# Mutational analysis of a minibinder against a Rothia aerolata DUF559 protein

The target was a DUF559 domain-containing protein from Rothia aerolata, possibly represented here by a single domain.

Target sequence: MSPHSESVGESITRYRLHEFGFPAPEEQVSIRTPYGLFRPDFIWRDLRVILEFDGRGKYQDYGDTQQALIRERDREKALANQGWIIVRVNWESVYLYPERLARDLKRAFVRARKL

The site was a mostly helical surface of aromatic, aliphatic and charged side chains, which an 81-residue minibinder approached with its helices 1 and 3.

Starting binder: SLEESREKLRKLMKEHKDSFQEFEDAIEKGDDPKKVAELKAKIRRQFRAIVRQAKKSGDDRVPKSNLKVLKMLMKDVEKQQ

Computed backbone of the complex, before any changes:
């Protein structure tokens, strides 16, 4: 029973995390940034690692797309300045090449533990 | 060989993933219901082909893991009808 609807891509990502033996992340956790509250798809708060599933490719119109890109860049900078490591995965990784997801996330965990 | 079976399964899954993305795009656009139905039927055929190929692979954990992912995706496809 989920308190919110999630995409099938997020569900598959969670399954892959279990498959490769990663510790269970938290979900539905908001973190404060200078640009407001941000709720990542998956978060390991003790390590300060965030995993985002990005299954969408297109914005609806040009103006919104430009503002969305600027806002995303600014948010990622703010998160990095706060010590967060952000890993992004797409359909190809979670569906066809989960070893790439596992490799990238393992590297992020190693880096996070050194901080 | 096991590597040949895994590669064949990956090719089938890639085709299935591409068809699923086309199906999602068609639904988002509000495309012709006949096209949506045809894509859904194609996705079902591709799923059956993947299941058959996965069974040929035996008890390889990689194919079984991929089958679980496929079942999650197919459950979502069926819900959108």
């Amino acid at each position: 029973m989920s308190p919110h609807s999630e995409s099938v891509g997020e569900s598959i990502t969670r399954y892959r995390l279990h498959e490769f033996g990663f510790p269970a992340p938290e979900e539905q956790v908001s973190i404060r940034t200078p640009y407001g509250l941000f709720r990542p798809d998956f978060i390991w708060r003790d390590l300060r690692v965030i995993l985002e599933f990005d299954g969408r490719g297109k914005y609806q119109d040009y103006g919104d797309t430009q503002q969305a890109l600027i806002r995303e860049r600014d948010r990622e900078k703010a998160l990095a300045n706060q010590g967060w490591i952000i890993v992004r995965v797409n359909w190809e990784s979670v569906y066809l090449y989960p070893e790439r997801l596992a490799r990238d996330l393992k590297r992020a965990f190693v880096r996070a533990r050194k901080l | 060989s096991l590597e040949e079976s895994r590669e064949k399964l990956r090719k089938l899954m890639k085709e299935h993933k591409d068809s699923f993305q086309e199906f999602e795009d068609a639904i988002e656009k509000g495309d012709d219901p006949k096209k949506v139905a045809e894509l859904k039927a194609k996705i079902r055929r591709q799923f059956r082909a993947i299941v058959r190929q996965a069974k040929k692979s035996g008890d390889d954990r990689v194919p079984k893991s991929n089958l679980k992912v496929l079942k999650m995706l197919m459950k979502d496809v069926e819900k959108q009808q």

All structures were computer models, and all binding outcomes were predicted from them rather than measured. Each round mutated the incumbent, the best design up to that point, and compared the variant with it.

## 1. K17Y

Binder K17, in helix 1, lay against target Y95 and L96. With tyrosine there, the design ranked worse. Y17 touched target W91 and Y95, but both it and binder K14 lost target L96. Binder M13 and L73 gained contacts, yet the rigid ring may have fitted less well than the flexible lysine.

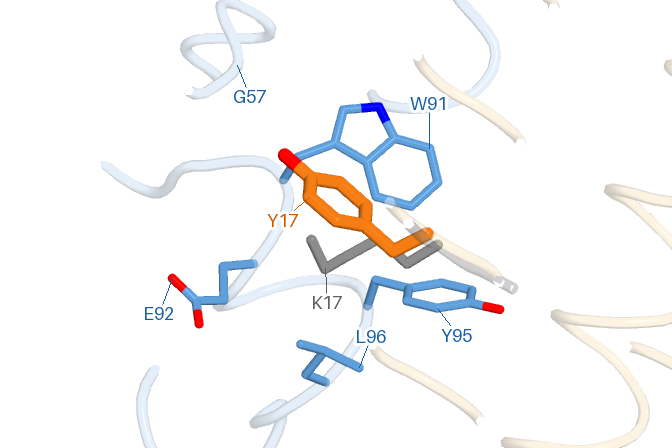
Binder K17Y beside target W91, Y95 and L96, with the old side chain in gray, the new one in orange and target residues in blue. Dashes in these pictures mark polar contacts in a single prediction; the text follows the consensus of the predictions, so the two can differ.

## 2. E28R

E28, in binder helix 1, formed a salt bridge with target R56. Reversing its charge increased predicted affinity, and E28R was carried forward. R28 only grazed target Q60, while binder L73 gained contact with target W91. These contacts did not clearly explain why giving up a salt bridge helped.

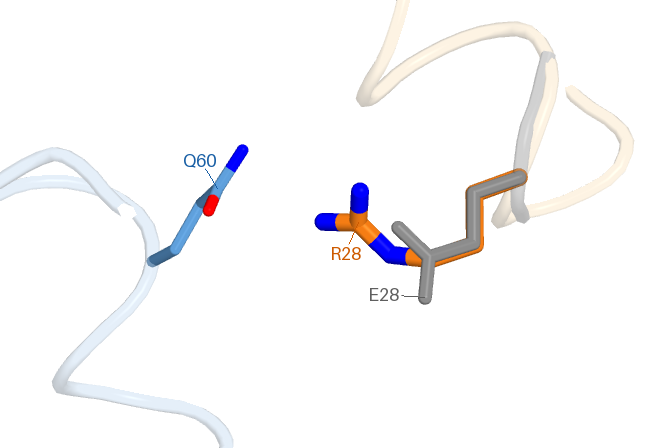
Binder E28R near target Q60.

## 3. V69A

Binder V69, in helix 3, nestled among target I12, Y15, R16 and Y95. Alanine was predicted to destabilize the complex severely. A69 reached only Y15, the binder shifted, and its K14 and S65 lost contacts. The branched valine probably filled a hollow that a lone methyl group could not.

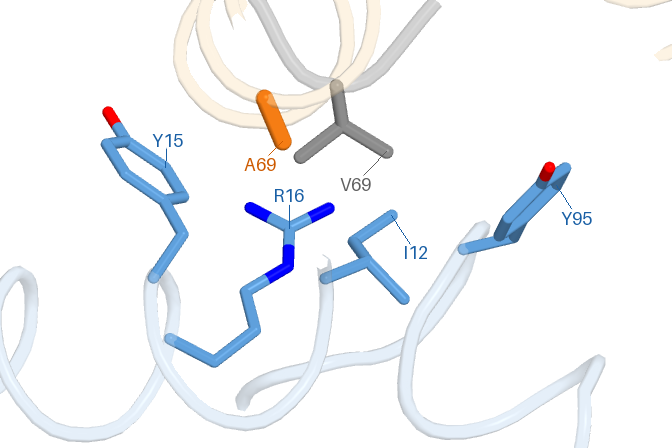
Binder V69A with target I12, Y15, R16 and Y95.

## 4. D76H

D76, further along binder helix 3, touched target V8. Histidine left the ranking essentially unchanged and was not retained. H76 met the same valine, suggesting that this contact did not need a negative charge.

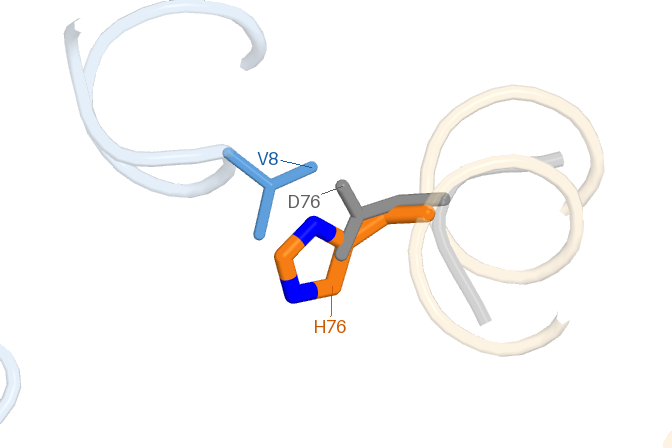
Binder D76H beside target V8.

## 5. M13A

In helix 1, binder M13 rested on target Y95. Predicted affinity decreased when it was shortened to alanine. The binder moved, and A13 touched target L96 and made a backbone hydrogen bond with target W91. Despite other new contacts, binder K14 lost target L96, and binder K17 lost both Y95 and L96. The methionine probably helped to hold helix 1 in register.

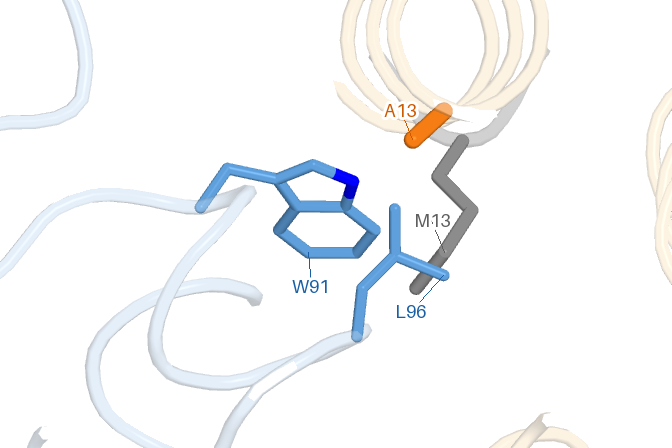
Binder M13A with target W91 and L96.

## 6. E24L and L73I

Binder E24, in helix 1, only brushed target V8 and W91, while binder L73, in helix 3, contacted W91 and Y95. The double mutant ranked better and became the incumbent. L24 lay against target S5 and W91, and I73 against target I12 and Y95. Binder H16 gained packing with Y95 as V69 lost it. Leucine plausibly suited the tryptophan better than a carboxylate did, but neither mutation was tested alone.

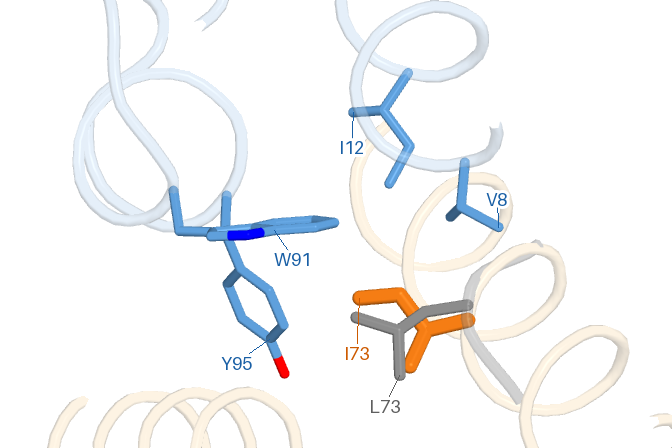
Binder L73I with target V8, I12, W91 and Y95.

## 7. V69A

Alanine was tried again at binder V69, which now contacted target I12 and Y15. The variant ranked far worse. No reliable binding arrangement emerged, so its contacts could not be interpreted, but the result was consistent with valine serving as an anchor.

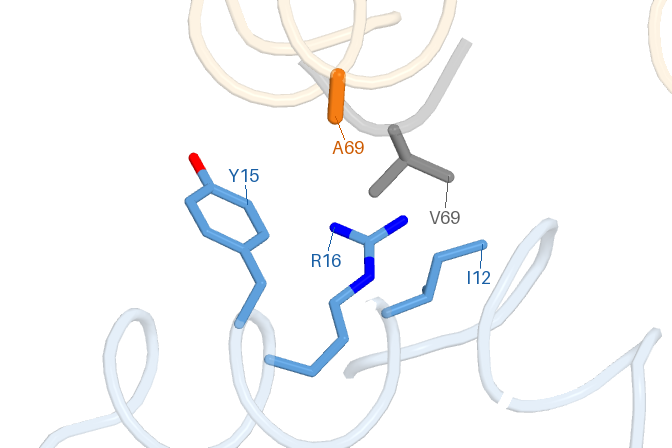
Binder V69A near target I12, Y15 and R16.

## 8. K68M and V69F

These neighbors in binder helix 3 both touched target Y15, and V69 also touched target I12. Mutating them together sharply decreased predicted affinity. M68 scarcely reached Y15, whereas F69 contacted target I12, Y15, R16 and Y95. The ring may have been too bulky despite its wider reach, although the loss of lysine could also have been responsible.

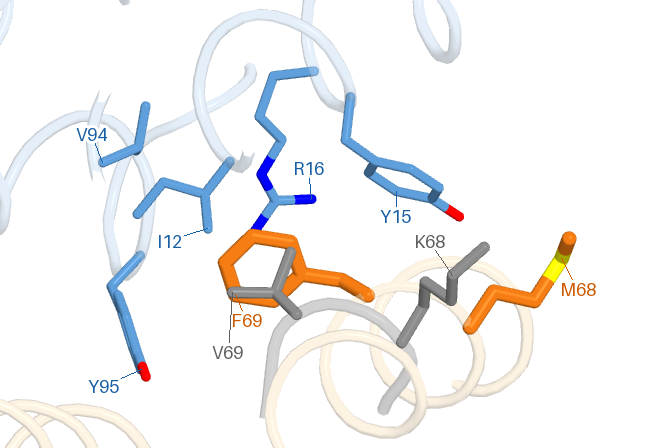
Binder K68M and V69F with target I12, Y15, R16 and Y95.

## 9. K17F and S65A

Binder K17 now spanned target W91, E92, Y95 and L96. Binder S65, in helix 3, touched target Y15 and hydrogen-bonded to target E19. The paired mutations made no appreciable difference to the ranking and were dropped. F17 kept the lysine's partners, A65 only leaned on E19, and binder V69 gained target R16. Either both changes were neutral or their effects cancelled.

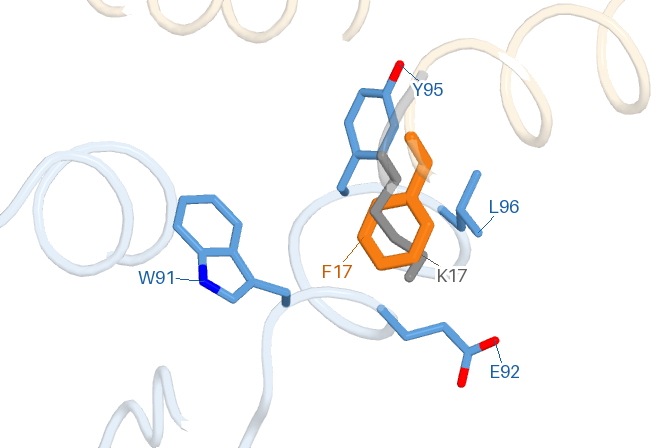
Binder K17F with target W91, E92, Y95 and L96.

## 10. D76H

In this incumbent, binder D76 touched target V8 and H4 and formed a hydrogen bond with the latter. Predicted affinity held steady with histidine, and the incumbent stayed. H76 kept only V8, while target Y95 exchanged packing with binder H16 for packing with binder V69. The bond to H4 apparently contributed little.

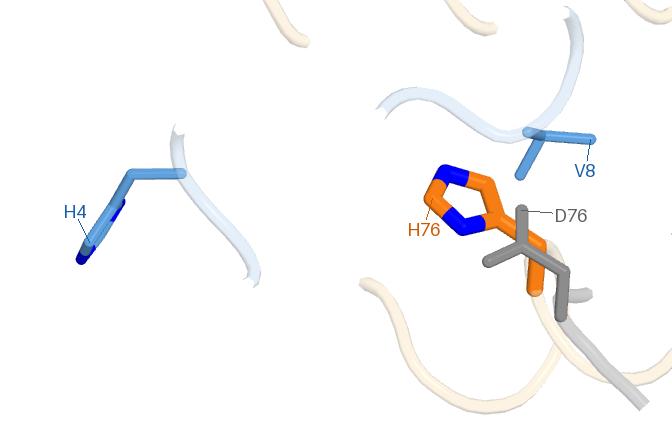
Binder D76H with target H4 and V8.

## 11. K17F

Phenylalanine alone replaced binder K17, whose partners were target W91, E92, Y95 and L96. This variant ranked about level with the incumbent and was set aside. F17 preserved all those contacts, so the positive charge seemed dispensable. By inference, S65A had also been roughly neutral in round 9.

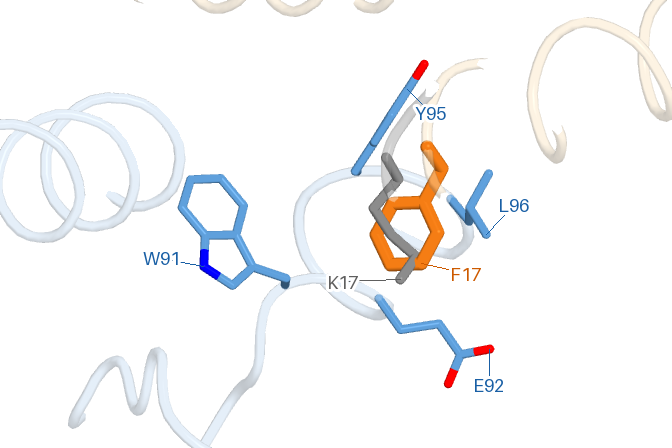
Binder K17F beside target W91, E92, Y95 and L96.

## 12. M72E

Binder M72, in helix 3, covered target S11 and I12. Glutamate was predicted to destabilize the complex greatly, and the variant could not be placed on the target with confidence. A likely reason was the cost of stripping water from a carboxylate to set it against the nonpolar isoleucine.

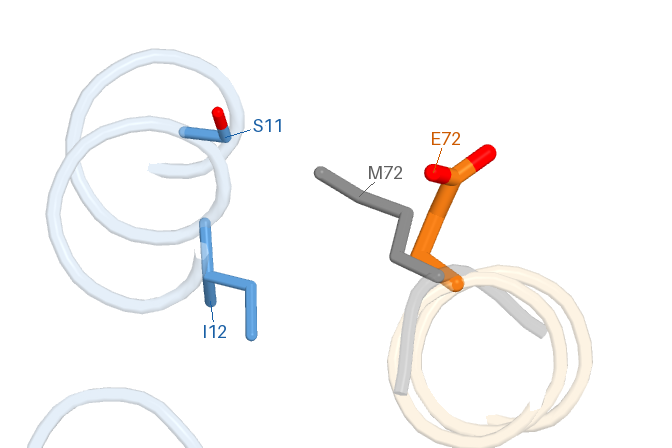
Binder M72E near target S11 and I12.

## 13. M13W

Binder M13 lay against target Y95 and also made a backbone hydrogen bond with it. Tryptophan brought a large decrease in predicted affinity. The binder adopted a different orientation, with W13 against target I12. The indole was probably too large for the original space, just as alanine had seemed too small.

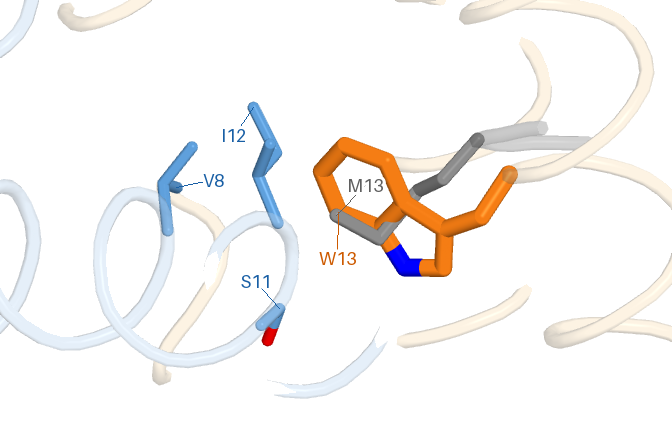
Binder M13W with target V8, S11 and I12.

## 14. K17L

Leucine was next substituted for binder K17, still in contact with target W91, E92, Y95 and L96. The mutation was predicted to stabilize the complex and entered the incumbent. L17 kept the same partners, binder K14 gained a salt bridge with E92, and binder V69 took over packing against Y95 from H16. A compact nonpolar side chain may have fitted this largely hydrophobic patch better than lysine or either aromatic ring.

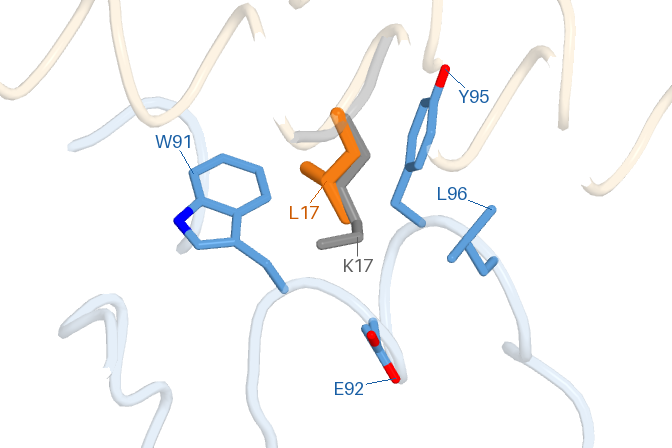
Binder K17L with target W91, E92, Y95 and L96.

## 15. S65G

Binder S65 contacted target Y15 and E19, with a hydrogen bond to E19. Removing its side chain had little effect on the ranking, so serine remained. G65 made only glancing contact with target Y15, R16 and E19. As with alanine, the hydrogen bond appeared expendable, perhaps because water could replace it.

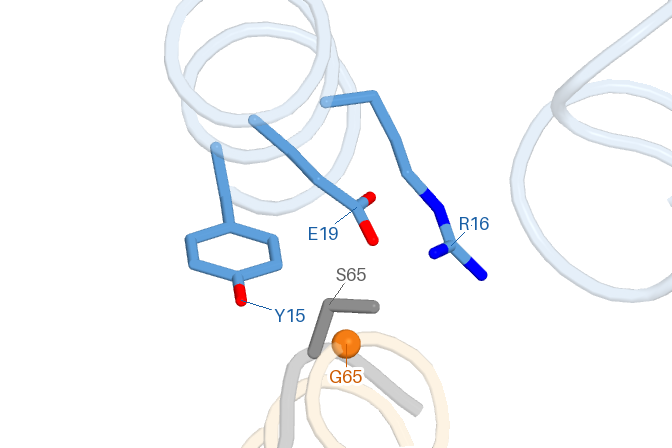
Binder S65G with target Y15, R16 and E19.

## 16. Q21Y and S65R

Q21, in binder helix 1, touched target W91, while binder S65 held its contacts with target Y15 and E19. The combination ranked worse. Y21 reached target G57 and Y59 as well as W91, and R65 formed a salt bridge with E19 but lost Y15. Binder K14 lost its bridge to target E92, and binder F20 lost target V8. Those losses may have outweighed the gains, though neither mutation could be singled out.

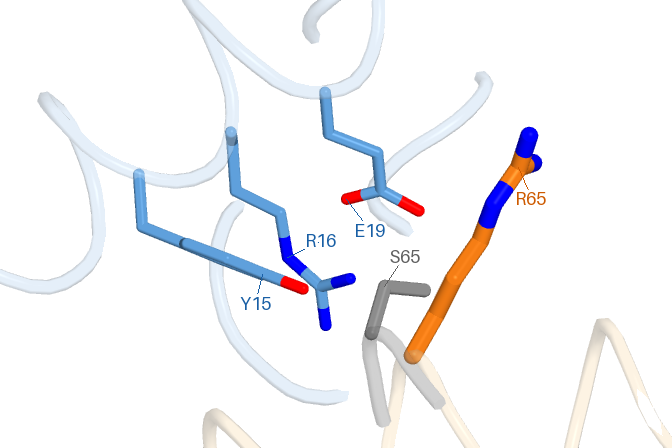
Binder S65R with target Y15, R16 and E19.

## 17. V69A

Binder V69, now touching target I12, Y15 and Y95, was again replaced with alanine. Predicted affinity decreased, though less steeply than in rounds 3 and 7. A69 retained only I12, which again suggested an underfilled hollow beside the target tyrosines.

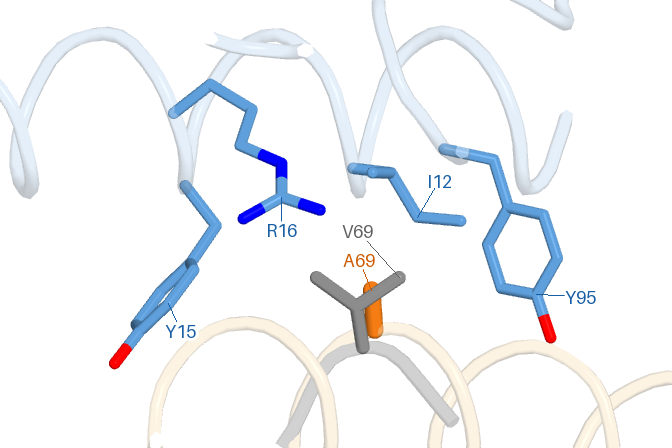
Binder V69A among target I12, Y15, R16 and Y95.

## 18. K14R

K14, in binder helix 1, formed a salt bridge with target E92 and touched target L96. Arginine ranked about the same and was not adopted. R14 kept both interactions and added a hydrogen bond to target Y97, while binder L17 lost contact with E92. Either long, positive side chain seemed adequate.

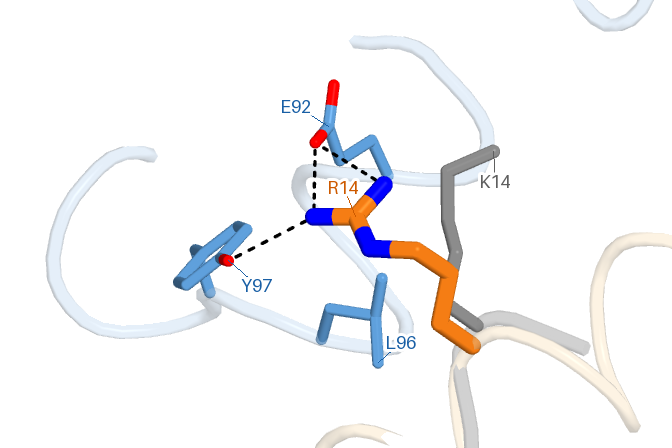
Binder K14R with target E92, L96 and Y97.

## The final design

The best design came from round 14 and carried K17L, E24L, E28R and L73I. It ranked far better than the starting binder, and its interface was predicted with confidence.

Final binder: SLEESREKLRKLMKEHLDSFQEFLDAIRKGDDPKKVAELKAKIRRQFRAIVRQAKKSGDDRVPKSNLKVLKMIMKDVEKQQ

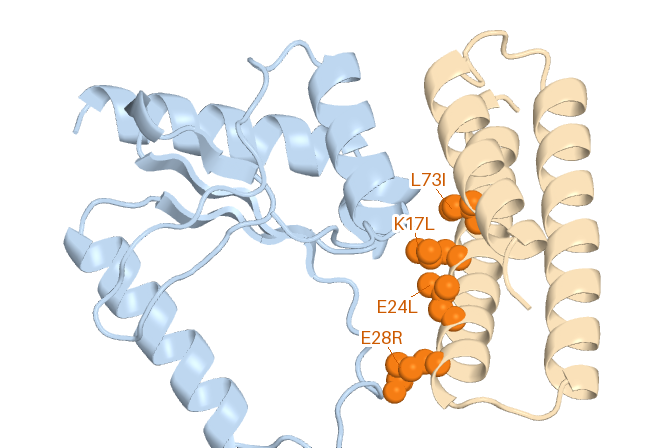
The whole final complex, with the target in pale blue, the binder in pale orange and side chains that differ from the start as orange spheres.

## What the target wants from a binder

The predictions favored closely fitting nonpolar side chains on two adjoining patches. Against target I12, Y15 and Y95, binder helix 3 did best with valine at 69, flanked by M72 and I73, which both met I12. Against target W91, Y95 and L96, helix 1 did best with methionine at 13 and leucine at 17. Binder F20 and L24 added cover over W91, although F20 was never varied and L24 was favored only together with I73.

Polar positions were more forgiving. Binder position 14 accepted lysine or arginine opposite target E92, 65 tolerated small residues, and 76 took aspartate or histidine. Arginine was favored over glutamate at 28, for unclear reasons.

The predictions argued against alanine at binder positions 13 and 69, tryptophan at 13, tyrosine at 17 and glutamate at 72, and against the pairs K68M with V69F and Q21Y with S65R. Overall, they favored side chains of the appropriate size in the nonpolar center over additional hydrogen bonds or salt bridges around it.